# Reshaping a nanobody against a helix-turn-helix regulator

The surface this nanobody came to cover was a mostly helical patch, mixing charged and nonpolar side chains, on a helix-turn-helix transcriptional regulator from Actinomycetes. The sequence used may be just one domain of that protein.

Target sequence: MDRLAGTLLTSASTLFTRFKQTTGMSPAQYLKRARLGEARRRMVVLGETAARAATAVGYRSASHFSRDYREAYGRPPAEDAAGVREAFAAVG

Starting nanobody: DVQLVESGGGLVQPGGSLRLSCAASESIGEFQAMAWYRQGPGEQRELVAVIVSPDLPKYADSVKGRFTISRDNAKNMVYLLMSNLRPEDTAVYYCNRINSGPWGQGTQVTVSS

Computed backbone of the complex, before any changes:
């Protein structure tokens, strides 16, 4: 912990800048997209409801999850998951 | 309307490899599901691979383990890396958004000795 933290603290501003240059987003934005991606996988692959998937990835508000999800994927969670599941089923 | 142009097809021996490219005329939504289809002579077009996000591809059983779909959203590109090709992979290959038309001209892949 101390060695990792010390190393990361010394280069933290460089890592943040490199991260944003590489990914086009801040670490916080990247984490949000990763949580939304995992929620999407849970709904599509595991068949979870939007409410359960939201809770599983750390959302406490269903409306906040739906807003963030729609911003990321352009559609409400349940609607998007249904369309993706339909596409996956078509692959056979 | 996004225009999609397929390329990279050709004649290859059995066991060979090809990398197909799909260039989009404008930005594809980062998480828009994209797919590769193929159509052999006199056959119906079949779906061979779907990619929803970099960690969410899915493949038809006939190509699983041999084909890899990927995408580069910064370049508006979708790819299909085909390995260990067989004569039955001979077809015109098309890329598209899932459940979307119209179709491009496709790119011909011919696997023959």

All structures and outcomes here came from prediction rather than measurement, and real binding may differ. Each variant was built on the working design, the best one up to that point, and compared with it.

1. The first variant combined V52->E/K58->L in the binder's CDR2 loop. The starting design had no reliable placement on the target, so neither original residue had assignable contacts. According to the prediction, the pair made the binder worse at holding the target. Its placement was also uncertain, leaving the loss unexplained, and the pair was dropped.

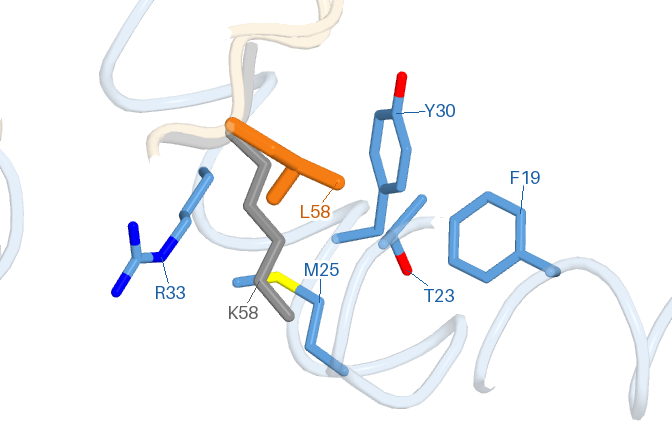
K58->L, with the old binder overlaid on the new pose, showing the old side chain in gray, the new in orange, and target F19, T23, M25, Y30 and R33 in blue. Each close-up shows one of several predicted models, with close polar atoms joined by dashes; the discussion ignores those that don't recur across predictions.

2. K58->R exchanged one positive side chain for another, again with no known contacts to start from. Bearing this replacement, the binder was predicted to bind with about the same strength. It still had no dependable pose, and the lysine stayed.

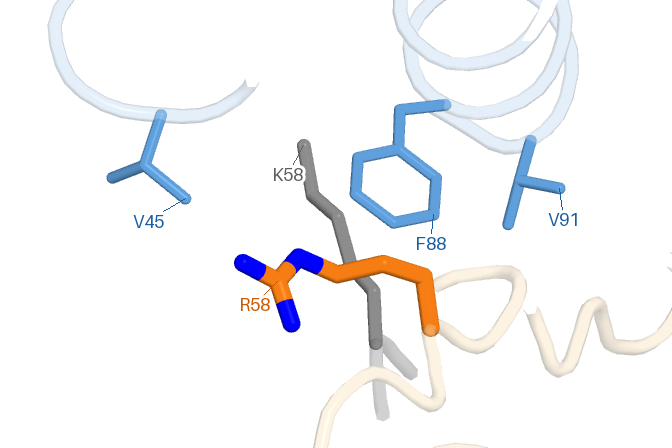
K58->R with target V45, F88 and V91.

3. D55->L replaced a CDR2 aspartate, whose partners were likewise unknown, with a nonpolar residue. With D55->L, computed binding came out far stronger, and this became the working design. The binder now had a defined pose, with its L55 against target R41, V44, V45 and F88. Leucine probably suited the two valines, the aromatic ring and the arginine's hydrocarbon stem, where a charged aspartate would be costly to bury.

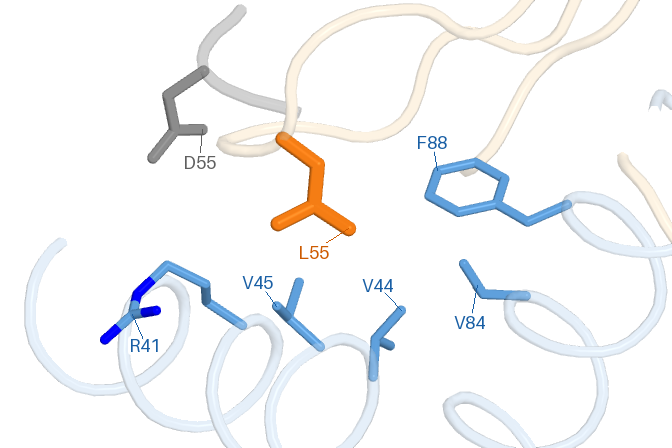
D55->L with target R41, V44, V45, V84 and F88.

4. V52->D/K58->I changed a valine that rested on target R40, V84 and F88, and a lysine that lay along target F88 and V91. With both present, the binder's hold was expected to loosen greatly. The pose became uncertain, and neither was kept. A charge beside nonpolar target residues was a plausible cause, though the two effects could not be separated.

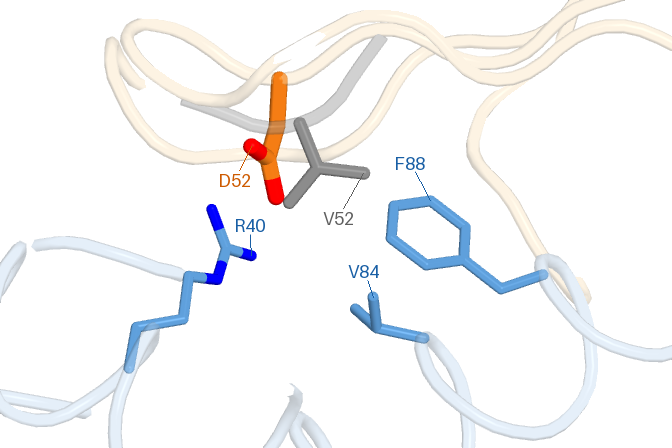
V52->D, overlaid on the earlier pose, with target R40, V84 and F88.

5. P54->K altered the CDR2 proline that sat against target G37. According to the prediction, it made the binder much worse at holding the target. No reliable pose remained, and proline was retained. Its compact ring may have both shaped the loop and fitted close to the target helix, as a long, flexible lysine could not.

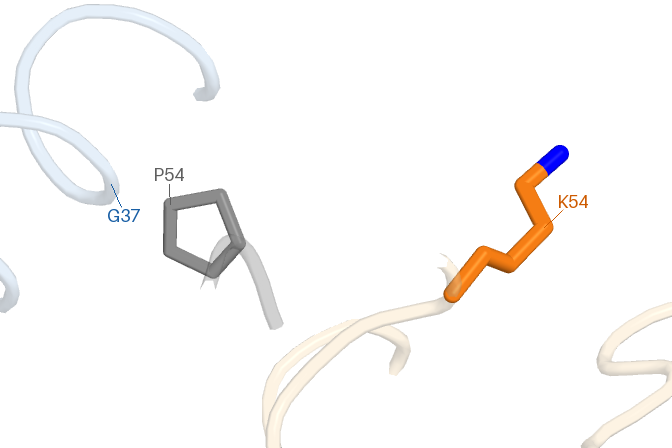
P54->K, overlaid on the earlier pose, with target G37.

6. L55->W enlarged the residue touching target R41, V44, V45 and F88. Bearing tryptophan, the binder was predicted to bind far less strongly. It could no longer be placed with confidence, so leucine stayed. The rigid double ring was probably too bulky for this spot.

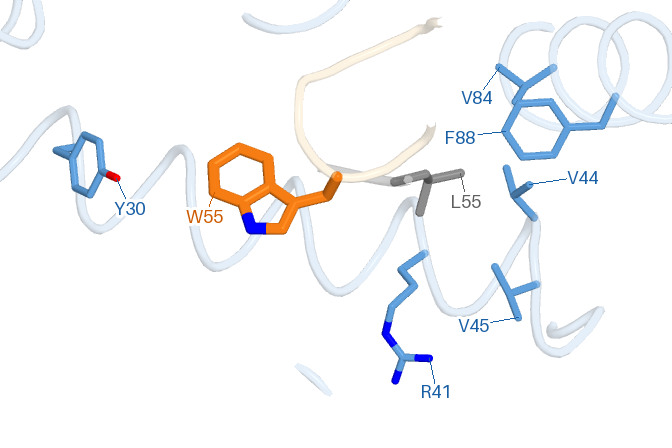
L55->W with target Y30, R41, V44, V45, V84 and F88.

7. S53->G removed the side chain of a CDR2 serine whose backbone formed a hydrogen bond to target R40. With glycine, modelled binding came out far weaker than for the working design. The pose was unresolved and the variant was discarded. Glycine can make the same backbone bond, so added loop flexibility was a likelier cause.

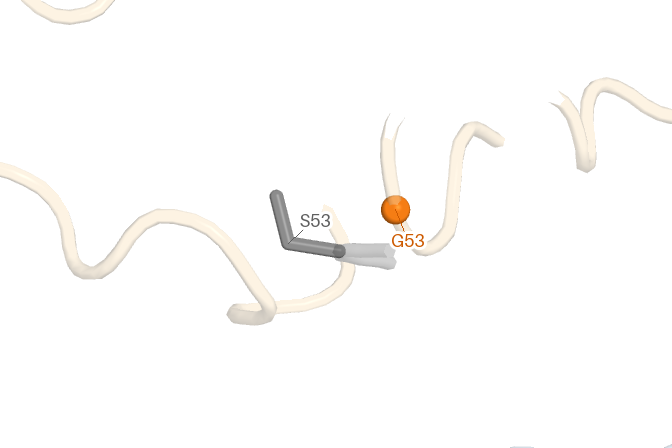
S53->G, with no target residue near enough to be drawn.

8. A33->L lengthened a CDR1 alanine that only grazed target R40 and V84. Once leucine was present, the binder's hold was expected to loosen sharply. No trustworthy pose emerged, and the replacement was dropped. Leucine may have crowded the binder's V52, which touched the same target residues.

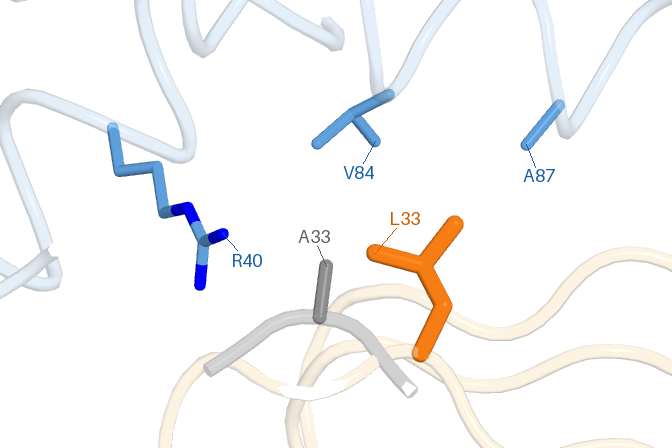
A33->L with target R40, V84 and A87.

9. Y59->D replaced a tyrosine at the end of CDR2 that lightly brushed target V91. The prediction made this binder far worse at holding the target. Its placement became doubtful, and tyrosine stayed. So slight a contact did not explain the loss, although the ring may have supported the nanobody's own structure.

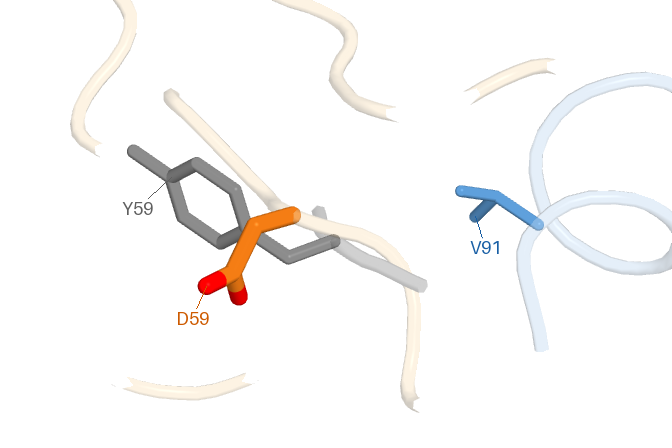
Y59->D, overlaid on the earlier pose, with target V91.

10. V52->Q put an amide in place of the valine contacting target R40, V84 and F88. Bearing glutamine, the binder bound much less strongly in the model. It lacked a settled pose and was set aside. A longer, polar side chain seemed to suit this position poorly even without a charge.

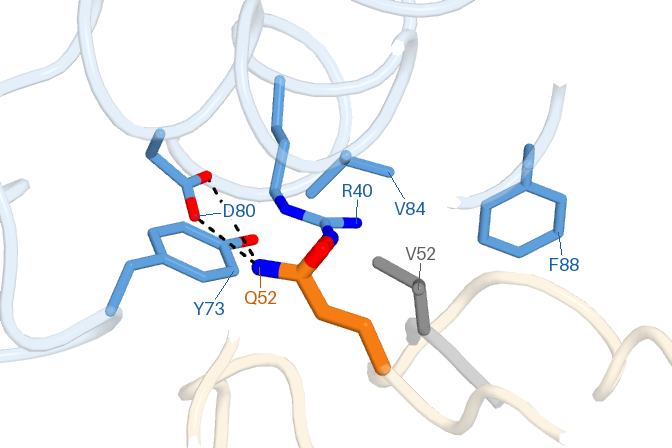
V52->Q with target R40, Y73, D80, V84 and F88.

11. L55->T shortened the residue nestled among target R41, V44, V45 and F88. With threonine, predicted binding came out far weaker. The pose lost its definition, and leucine again stayed. Threonine probably offered too little reach and too much polarity, which, alongside aspartate and tryptophan, suggested a preference for a medium-sized hydrophobic residue.

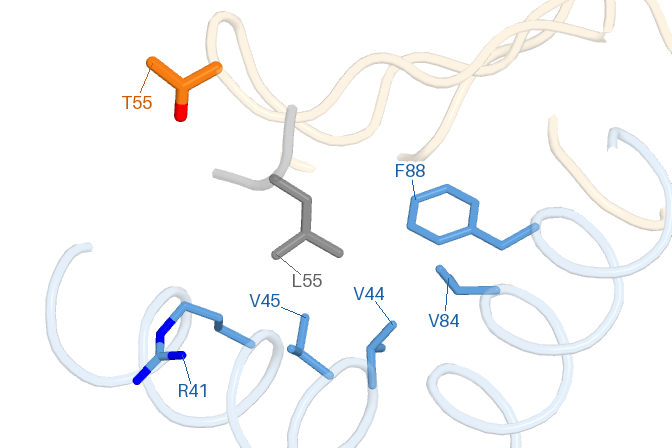
L55->T, overlaid on the earlier pose, with target R41, V44, V45, V84 and F88.

12. K58->H changed the lysine lying across target F88 and V91. With histidine in place, the binder's hold was expected to slacken greatly. The variant had no clear pose and was dropped. A short ring probably could not stand in for lysine's long, flexible stem. Arginine shares such a stem, but its neutral result had come before there was a defined pose.

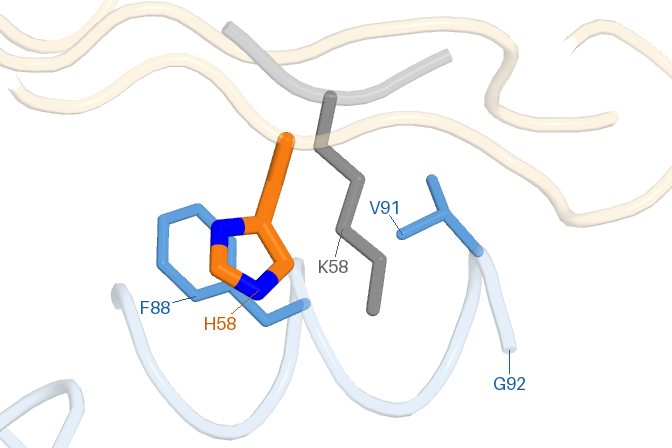
K58->H with target F88, V91 and G92.

13. S53->D introduced a negative charge where the binder's backbone bonded to target R40. According to the prediction, it left the binder far less able to hold the target. No convincing pose was found, and serine remained. Since glycine had also fared badly, serine may have helped set the loop's shape in a way that neither could.

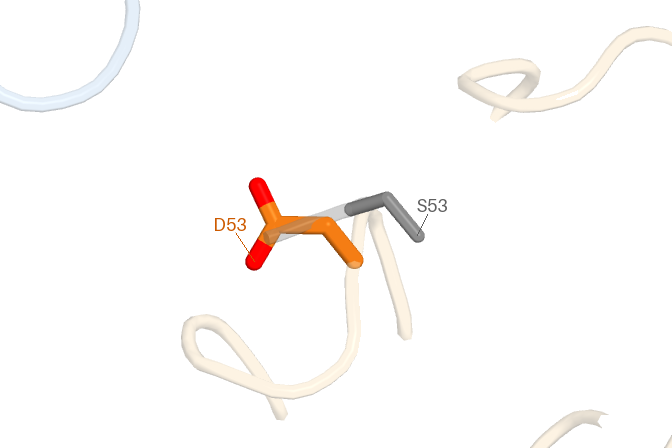
S53->D, with no target residue near enough to be drawn.

14. E30->D/F31->G changed neighbors in CDR1. The glutamate leaned on target R33 and formed a salt bridge with it, while the phenylalanine touched target R33, A72 and Y73 and made a backbone hydrogen bond to target R40. Bearing both, the binder was predicted to bind less strongly, and the pair was not kept. Binder D30 retained the salt bridge, but G31 only skimmed target R40 and Y73. The binder's S53, P54 and L55 also lost their respective contacts with target R40, G37 and V44, suggesting that the disturbance had spread to CDR2.

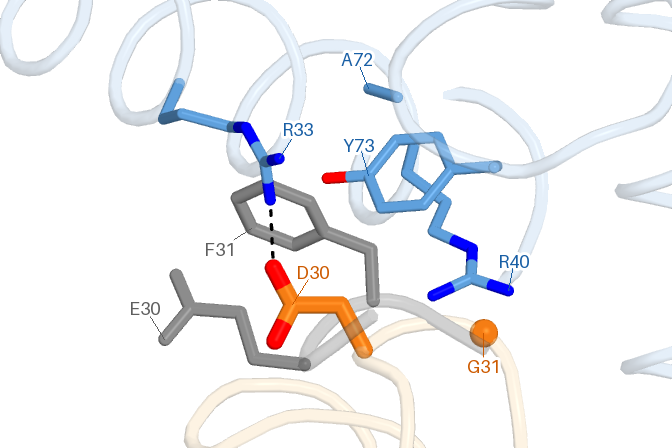
E30->D/F31->G with target R33, R40, A72 and Y73.

15. A33->I/V52->A enlarged the alanine grazing target R40 and V84 and shrank the valine resting on target R40, V84 and F88. With this pair, computed binding came out stronger, and both entered the working design. Binder I33 met target V84, and A52 still reached target V84 and F88. Binder L55 gained contact with target R40, while binder L47 and I98 lost theirs with target A87 and V84, respectively. Trimming position 52 may have made room at 33 that leucine had lacked, though neither replacement was tested alone.

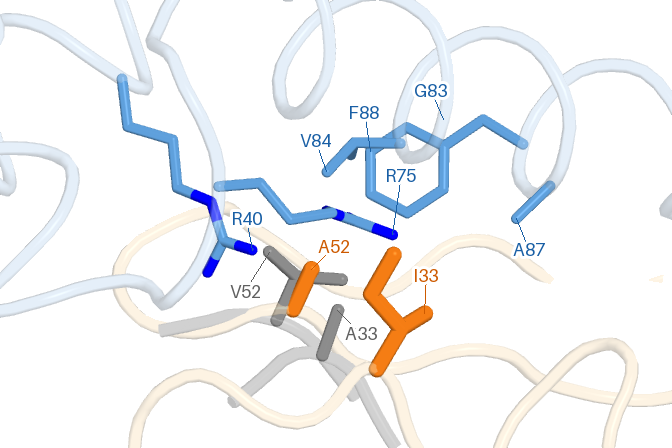
A33->I/V52->A with target R40, R75, G83, V84, A87 and F88.

16. F31->G, on its own, removed a ring that now lay against target Y73, at a position whose backbone bonded to target R40. With glycine present, the binder's hold was expected to tighten, and the replacement was carried forward. The backbone bond survived without the ring contact, so glycine may have let CDR1 settle more comfortably. The contrast with variant 14 could have come from keeping the binder's E30 or from its new I33 and A52.

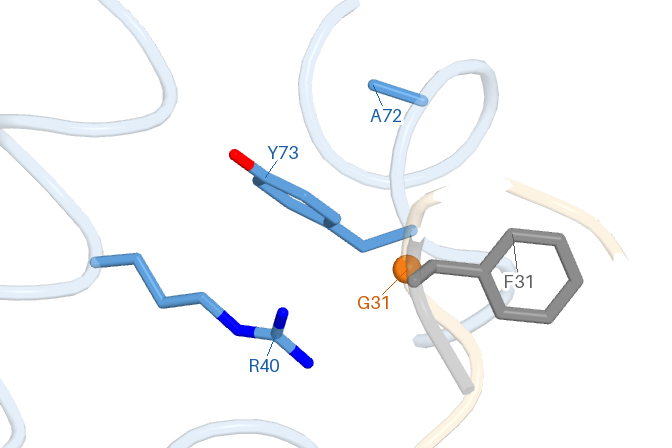
F31->G with target R40, A72 and Y73.

17. A52->E replaced the alanine touching target V84 and F88. According to the prediction, it made the binder much worse at holding the target. The pose became unreliable, and alanine stayed. Every variant with a polar or acidic residue here had lost ground, probably because such groups gave up water without finding good partners on the nonpolar surface.

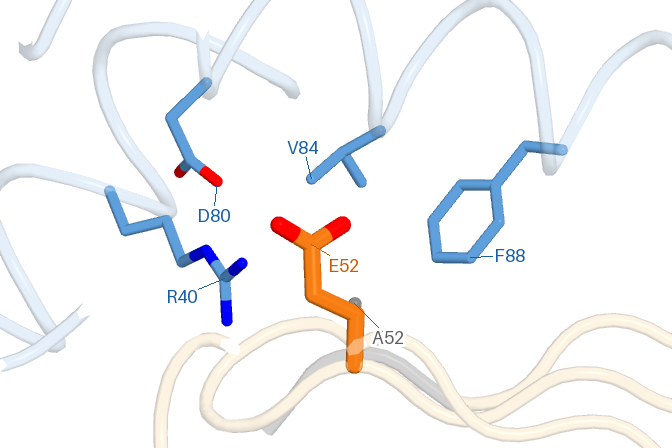
A52->E, overlaid on the earlier pose, with target R40, D80, V84 and F88.

18. P57->I changed a CDR2 proline that had no consistent contact with the target. Bearing isoleucine, the binder was predicted to bind more strongly, and it became the working design. Binder I57 merely brushed target F88, but contacts shifted elsewhere. Binder E30 reached target Y73, binder L56 met target R40, and binder A52 left target F88. Target R40 now bonded to the binder's backbone at A52 instead of G31 and S53. Releasing proline's constraint probably allowed the loop to reseat.

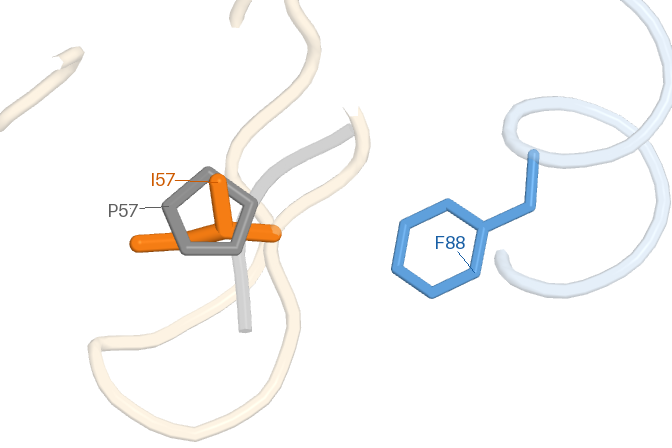
P57->I with target F88.

19. V50->W enlarged a CDR2 valine that sat on target F88 and V91. With tryptophan, modelled binding came out far weaker, and valine was kept. The new ring touched target F88 but not V91. Although binder E30 gained packing against target R33, binder L47 parted from target A90, binder A52 left target V84, and the backbone bond between binder D61 and target G92 disappeared. The bulk likely pushed the target's C-terminal end away.

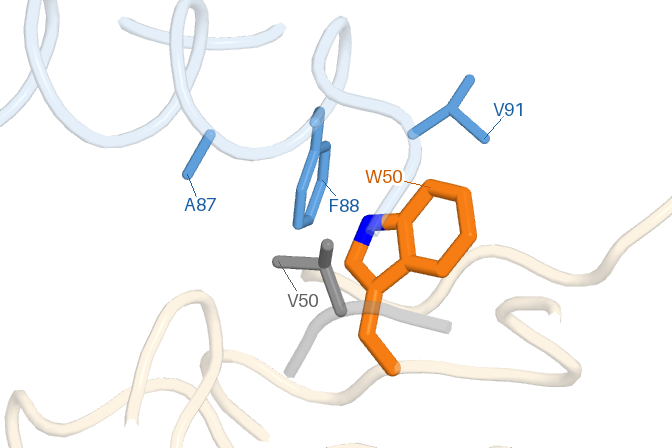
V50->W with target A87, F88 and V91.

The best design overall was variant 18, carrying F31->G/A33->I/V52->A/D55->L/P57->I. Its interface was confidently modelled, and its predicted binding was far stronger than the starting nanobody's.

Final sequence: DVQLVESGGGLVQPGGSLRLSCAASESIGEGQIMAWYRQGPGEQRELVAVIASPLLIKYADSVKGRFTISRDNAKNMVYLLMSNLRPEDTAVYYCNRINSGPWGQGTQVTVSS

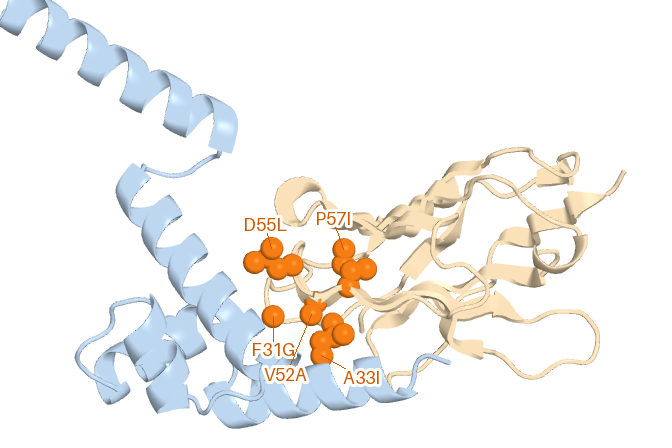
The whole final complex, with the target in pale blue, the binder in pale orange and side chains that differ from the start as orange spheres.

The predictions favored a closely fitted, largely nonpolar cover for the target's C-terminal stretch. Binder I33 and A52 met target V84, binder V50 and K58 lay on target F88 and V91, framework L47 touched target A90 and V91, and I98 in CDR3 reached target A87. On the other helix, binder L55 ended up against target R41, while binder L56 spanned target R40, R41 and V44 as well as F88. Polar links completed the interface: a salt bridge from binder E30 to target R33, and backbone hydrogen bonds from binder G31, A52 and D61 to target R75, R40 and G92, respectively. Binder positions 47, 56, 61 and 98 were never varied, so their preferences remained untested.

On the binder, the predictions favored leucine at 55, a small nonpolar residue at 52 paired with isoleucine at 33, a compact valine at 50 and a long-stemmed lysine at 58. They also preferred keeping S53, P54 and Y59 and, in the later designs, placing glycine at 31 and isoleucine at 57, probably for reasons of loop shape. They argued against tryptophan at 50 or 55, polar or acidic side chains at 52 or 55, histidine at 58, and leucine at 33 while valine occupied 52.